# Side-chain swaps in a nanobody modelled against TfoX

The starting design is a nanobody that sits against a largely helical surface of the bacterial competence protein TfoX, touching it with all three CDR loops.

Target sequence: MKNLGPKSREWLASVGVHSWDDVARLGVVETYKMVKEAYPEKVTLNMLYGLQAGLLEIPWNELPQDIKDELKRQVEEM

Starting nanobody: QVKLQESGGGLVQPGGSLRLSCASSVPLYRLISMGWYRQAPGKQRELVAGIFLGRSLTYADSVKGRFTISRDDAKNTVFLQMNSLTTEDTAVYYCNAILLRNSGYYDYWGQGTQVTVSS

The predicted pose of the binder on its target:
């Protein structure tokens, strides 16, 4: 999984997520919640943004603020 | 580069149903949004329904409760189920997708499919 750090890849692997295809099947918000539940003190919103940016094939620092805000809203709605 | 192909338009009686499809040349998860717009003669193009970031649904007030947007990620296809059609729904329906890249948002449009609701 390109564009993710080694810690992020390790945490994702621990919940059965090994590829961008896995993220696409589960959904960004669902994947984030799975890994956040497993590592609540380690996983931050940067993981949420990184997952979305990775699916979109953009650098995470180029994810617009309105997209970040919508992702946070989707997480809270669940 | 995203190519969109609509299908499923046609002639239907009031109260009838149609299902529109829009096939994407790229996986849907690479797109910020997909949706349906329509343009009736003499009117501006208007949003009918949309999916933003895979989960957030928007509907025009005039279609709420009658239309349902959905997607099939395995087929790279978005659908618009249109029920309880009236003559006011007559329009060309366009599929839209938005791709986010480096320096901006890019809109892609299909060629449109005609929906005609008439006795």
């Amino acid at each position: 999984m390109k564009n993710l750090g080694p810690k992020s890849r390790e945490w994702l692997a621990s919940v059965g997520v090994h590829s961008w295809d896995d993220v696409a099947r589960l959904g960004v918000v669902e994947t984030y919640k799975m890994v956040k539940e497993a590592y609540p003190e380690k996983v931050t919103l940067n993981m949420l943004y990184g997952l979305q940016a990775g699916l979109l094939e953009i650098p995470w620092n180029e994810l617009p603020q309105d997209i970040k805000d919508e992702l946070k809203r989707q997480v809270e709605e669940m | 580069q995203v190519k969109l192909q609509e299908s499923g338009g046609g002639l239907v009686q009031p109260g009838g149903s149609l299902r529109l499809s829009c096939a994407s040349s790229v996986p849907l998860y690479r797109l910020i949004s997909m949706g349906w717009y329509r343009q009736a003669p003499g009117k501006q193009r208007e949003l009918v329904a949309g999916i933003f970031l895979g989960r957030s649904l928007t509907y025009a007030d005039s279609v709420k409760g009658r239309f349902t947007i959905s997607r099939d990620d395995a087929k790279n296809t978005v659908f618009l189920q249109m029920n309880s059609l009236t003559t006011e729904d007559t329009a060309v329906y366009y599929c839209n997708a938005i791709l986010l890249r480096n320096s901006g948002y890019y809109d892609y449009w299909g060629q449109g499919t005609q929906v005609t609701v008439s006795s």

Numbering is sequential along each chain, rather than following an antibody scheme. The binder's CDR1 lies over target A24, L55, L56 and E57, its CDR2 follows the helix bearing I67, E70 and Q74, and its CDR3 reaches I58, P64 and D66. All structures and changes in binding described here are predictions, not measurements. Each candidate carries swaps in the binder and is compared with the reference, the best design up to that point.

## 1. F52L

F52L, in CDR2, is predicted to improve binding. Phenylalanine packs against target I67 and E70, whereas leucine keeps only the E70 packing and the backbone hydrogen bond to Q74. Binder L53 also loses its backbone bond to Q74. These losses do not explain the gain, though a smaller side chain may fit more easily. The candidate becomes the reference.

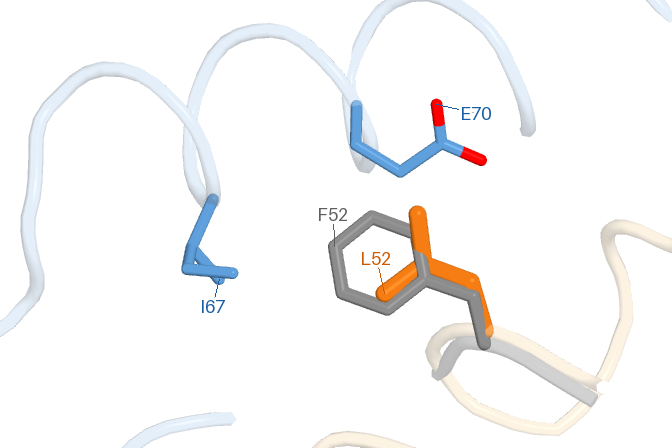
F52L beside target I67 and E70, with the old side chain gray, the new one orange and target residues blue. Throughout, dashed lines are the polar contacts of just the one model drawn; some don't hold up in repeat predictions, and the text doesn't count them.

## 2. I32V and S56T

Together, I32V and S56T give a better predicted binder. In CDR1, valine retains target L56 but lets go of I67. In CDR2, threonine keeps serine's hydrogen bonds to target E70 and Q74 while dropping the one to R73. Its branched side chain may hold the hydroxyl steadier, but neither swap can be credited alone. Both are carried forward.

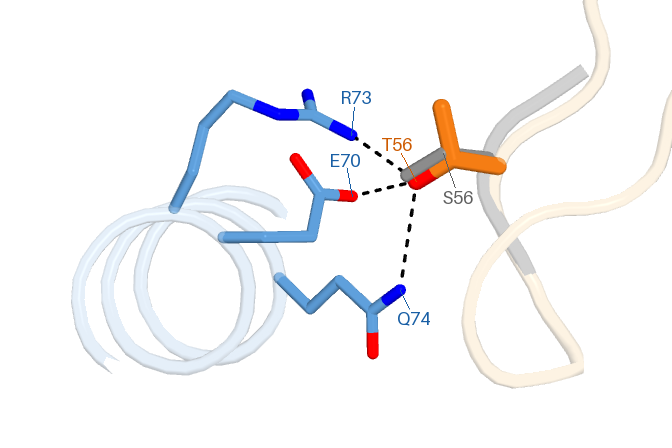
S56T with target E70, R73 and Q74.

## 3. Y29V, L100F and G104K

With Y29V, L100F and G104K, the nanobody is more likely to bind, by the model. In CDR1, valine covers target A24 and L55 as tyrosine did, although binder V32 loses target L56. In CDR3, phenylalanine inherits leucine's packing on target I58 and P64, and position 104 still has no steady partner. A flat ring may suit that nonpolar patch, but the contributions cannot be separated. All three swaps enter the reference.

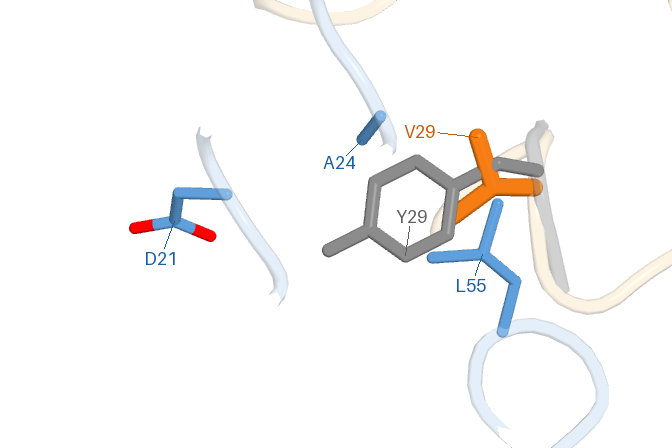
Y29V near target D21, A24 and L55.

## 4. L31I and F100W

The pair L31I and F100W is predicted to impair binding. Position 31, in CDR1, only grazes target L56 with either side chain, and tryptophan meets the same target I58 and P64 as phenylalanine. The contacts offer no explanation; the larger ring or the altered branching could be responsible. Neither is kept.

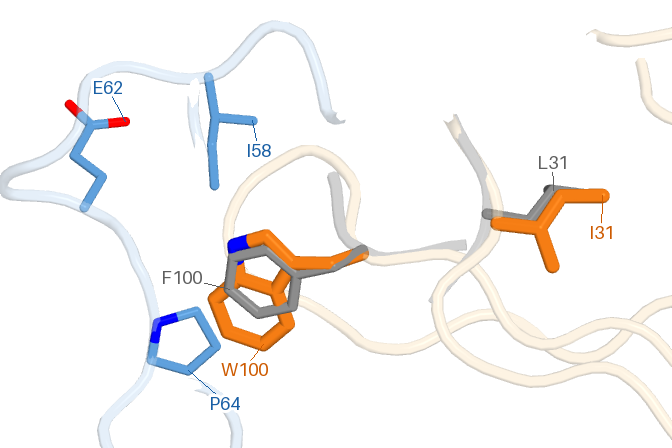
F100W and L31I, with target I58, E62 and P64.

## 5. R30K and L31G

Combining R30K and L31G makes a far poorer predicted binder. Lysine preserves the salt bridge to target E57 but lacks arginine's packing against it, and glycine gives up the faint touch on target L56. Glycine may also loosen CDR1, so the loss cannot be assigned to either swap. The reference stands.

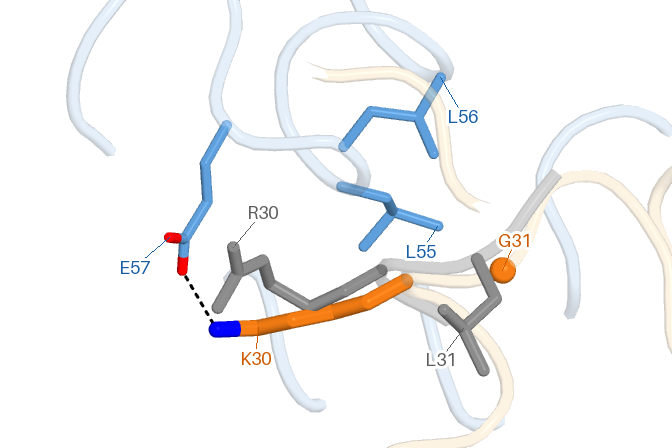
R30K and L31G beside target L55, L56 and E57.

## 6. L53N and F100Y

L53N with F100Y leaves the nanobody much less likely to bind, by the model. No reliable pose emerges, so the new contacts are unknown. In the reference, binder L53 rests on target I67, E70 and L71, and F100 on I58 and P64. Both swaps bring polar groups to largely nonpolar contacts, a plausible cost, and both are discarded.

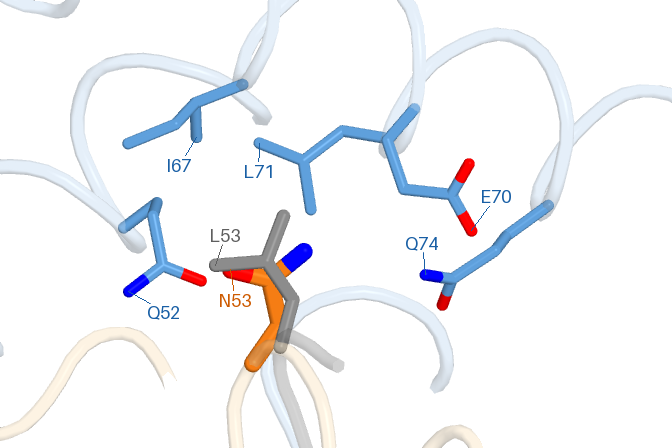
L53N among target Q52, I67, E70, L71 and Q74.

## 7. L31E, T56A and Y105G

Introducing L31E, T56A and Y105G is predicted to impair binding severely. The model cannot place this candidate with confidence. Alanine cannot make threonine's hydrogen bonds to target E70 and Q74, glycine removes the CDR3 tyrosine that bonds to target D66, and glutamate adds negative charge against an acidic surface. Any of these could matter, and none is retained.

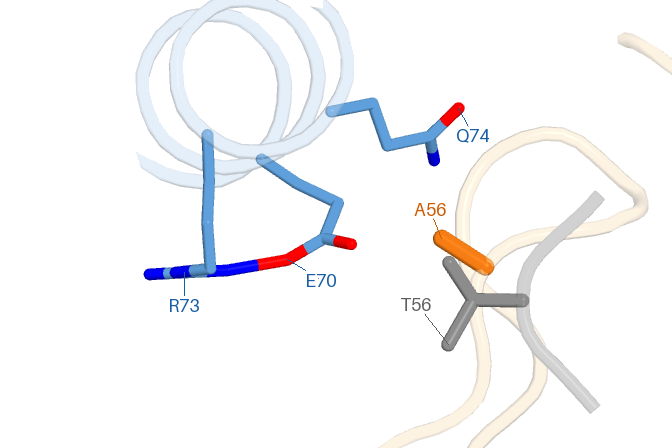
T56A with target E70, R73 and Q74.

## 8. L52T and R101K

The candidate bearing L52T and R101K is a much poorer predicted binder. Its pose is uncertain. Threonine offers less nonpolar surface than the leucine that lies on target E70. In CDR3, lysine lacks the guanidinium group suited to R101's hydrogen bonds with the backbone of target L56 and E57. This pair alone cannot apportion the loss, and it is dropped.

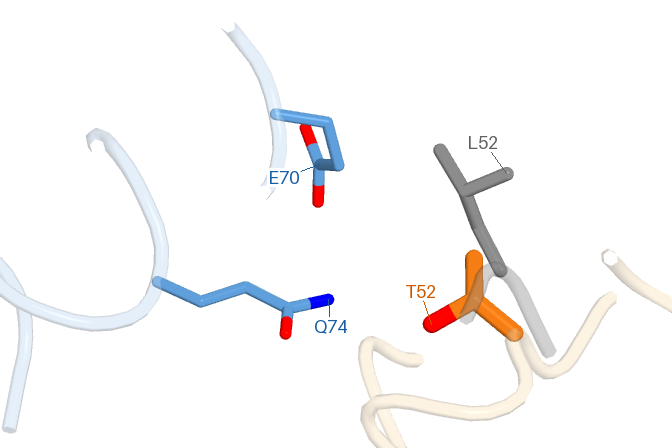
L52T, laid onto the reference's pose, with target E70 and Q74.

## 9. R55K

R55K, in CDR2, leaves predicted binding about the same. Lysine packs along target V29, Q74 and M78 as arginine does, but forms no salt bridge to target E30. That bridge therefore seems to contribute little. The reference keeps arginine.

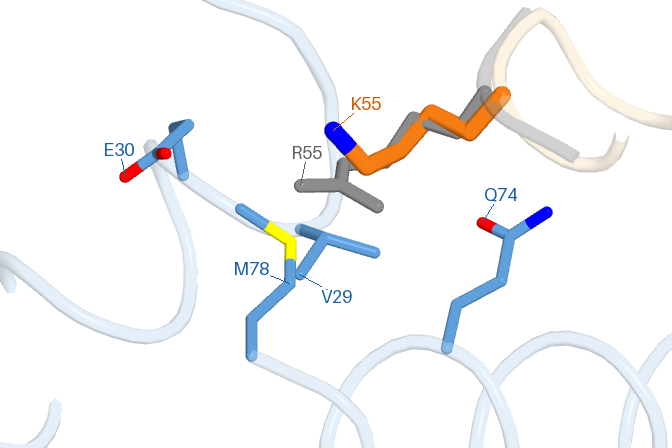
R55K with target V29, E30, Q74 and M78.

## 10. L52T and R55K

When L52T accompanies R55K, the nanobody is far less likely to bind, by the model. Again there is no dependable pose. Because R55K alone is neutral, the evidence points to L52T, which also appears in candidate 8. A short, polar, β-branched residue probably cannot replace leucine against target E70, or disturbs the backbone that bonds to Q74. Binder L52 stays.

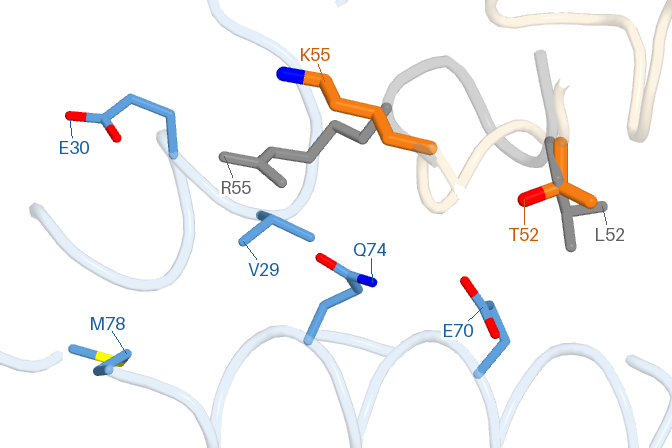
R55K and L52T near target V29, E30, E70, Q74 and M78.

## 11. V29S

Predicted binding is essentially unchanged by V29S. Serine still touches target L55 but no longer reaches A24, suggesting that this CDR1 contact is dispensable. The reference retains valine.

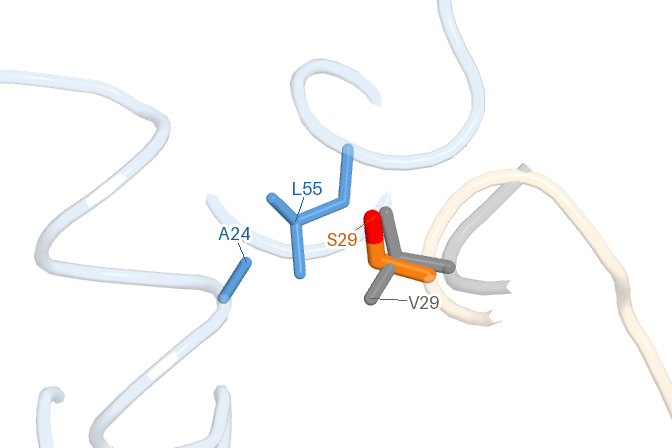
V29S beside target A24 and L55.

## 12. R55V and R101G

R55V and R101G together yield a comparable predicted binder. Valine keeps target Q74 but loses target V29, M78 and the E30 salt bridge. Glycine forfeits the bonds to the backbone of target L56 and E57, and merely brushes I58. Unless the swaps offset each other, neither arginine appears essential despite its contacts. The reference is unchanged.

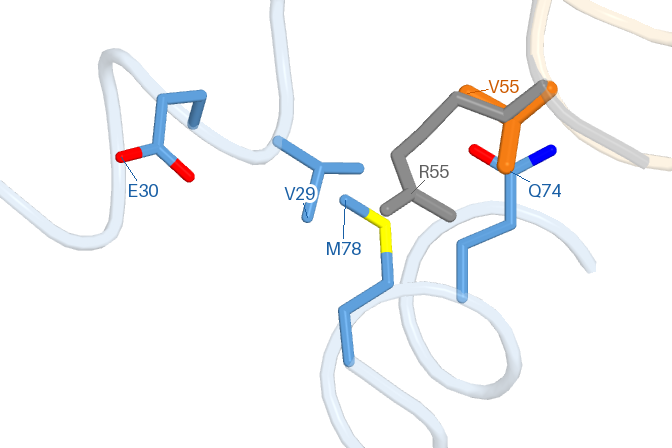
R55V with target V29, E30, Q74 and M78.

## 13. T56D

On its own, T56D is predicted to impair binding. Threonine's hydrogen bonds to target E70 and Q74 give way to a salt bridge with R73, but the new carboxylate also lies close to E70. Repulsion and the lost bonds seem to outweigh the bridge, so threonine remains.

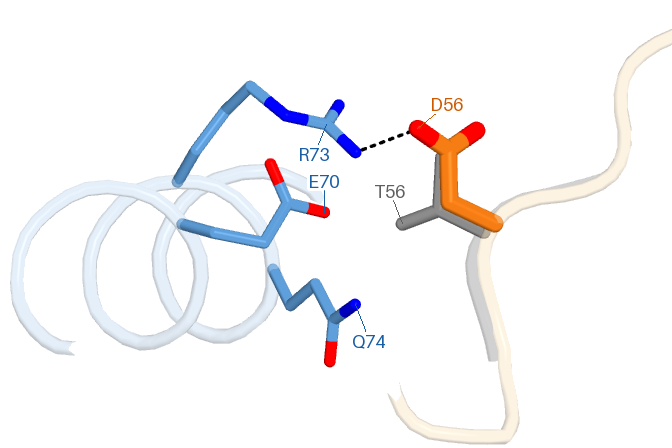
T56D beside target E70, R73 and Q74.

## 14. R30P and T56D

Pairing R30P with T56D gives a poorer predicted binder than the reference. Aspartate again sits between target E70 and R73, and binder L52 loses its backbone bond to Q74. Proline packs on target L56 and E57 without a salt bridge, while binder R101 takes over that bridge and gains packing on I58. T56D could account for the decline, leaving proline's effect unclear. Neither swap is adopted.

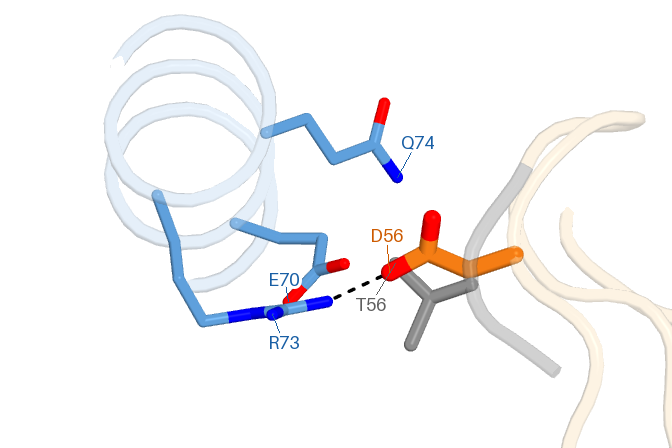
T56D in this candidate, with target E70, R73 and Q74.

## 15. L53Y and Y105W

With L53Y and Y105W, binding is predicted to be greatly impaired. No trustworthy pose is available. Tyrosine may be too bulky or polar for leucine's place against target I67 and L71, and tryptophan lacks the hydroxyl suited to bonding with target D66. Either could be the cause, and both are set aside.

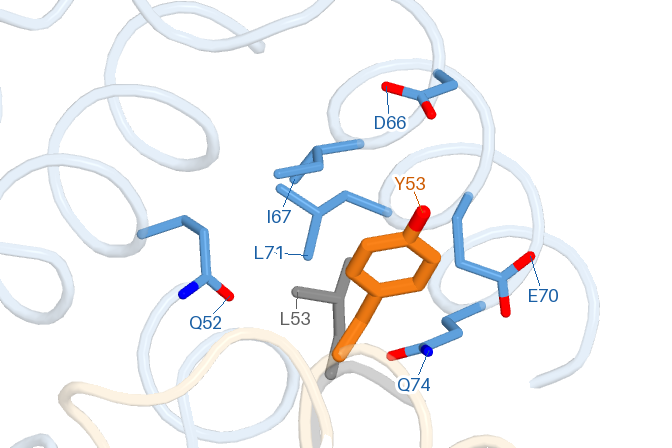
L53Y among target Q52, D66, I67, E70, L71 and Q74.

## 16. V29A

V29A is about as likely to bind as the reference, by the model. Like serine, alanine keeps target L55 and loses A24, supporting the view that a small side chain suffices here. Valine is left in place.

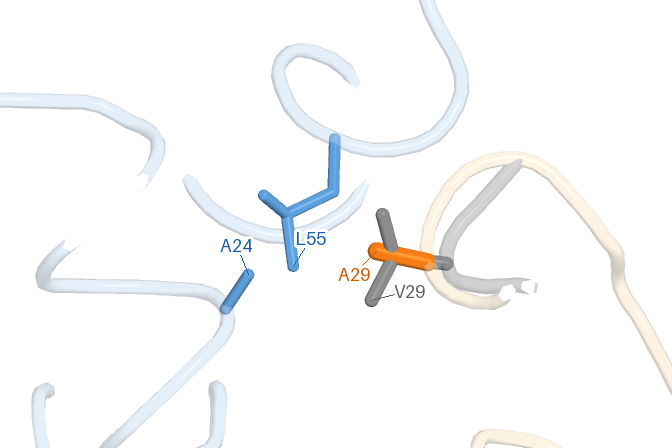
V29A beside target A24 and L55.

## 17. V29R, T56Y and R101N

The combination of V29R, T56Y and R101N is a far poorer predicted binder. Arginine trades packing on target A24 and L55 for a salt bridge to D21, tyrosine lies on Q74 without threonine's hydrogen bonds, and asparagine finds no steady partner. CDR2 contacts also shift: binder L52 loses its bond to Q74, L53 loses E70, and R55 moves from target V29 to G27. Crowding by tyrosine would fit this pattern, but it is not tested alone. The swaps are not kept.

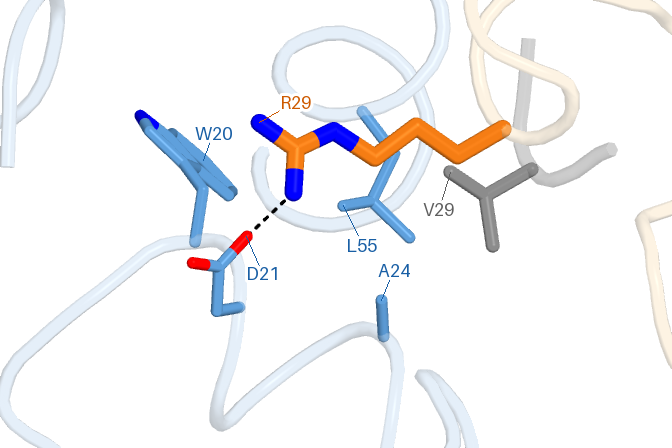
V29R near target W20, D21, A24 and L55.

## The final design and what TfoX asks of a binder

The best design is candidate 3, carrying Y29V, I32V, F52L, S56T, L100F and G104K. It is a far better predicted binder than the start, and its interface is modelled with confidence.

Final nanobody: QVKLQESGGGLVQPGGSLRLSCASSVPLVRLVSMGWYRQAPGKQRELVAGILLGRTLTYADSVKGRFTISRDDAKNTVFLQMNSLTTEDTAVYYCNAILFRNSKYYDYWGQGTQVTVSS

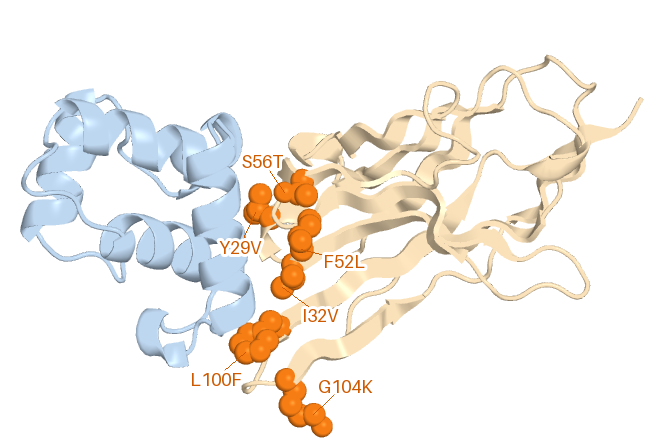
The whole final complex, with the target pale blue, the binder pale orange and side chains that differ from the start as orange spheres.

The predictions favor a close-fitting CDR2 against the target helix bearing I67, E70, L71 and Q74. The clearest preferences are leucine at binder position 52 and a small hydroxyl residue at 56, where threonine bonds to target E70 and Q74. Evidence from combined swaps also supports keeping binder L53 on target I67 and L71, F100 on I58 and P64, and Y105 bonded to D66. In CDR1, binder R30 pairs with target E57 and V32 rests on I67, while every candidate that replaces binder L31 fares worse, though always alongside other swaps.

Binder position 29 accepts several small residues, and the arginines at 55 and 101 appear replaceable in some combinations. The predictions argue against threonine at 52, negative charge at 56 beside target E70 and, less certainly, bulkier or more polar side chains at 53 and 100.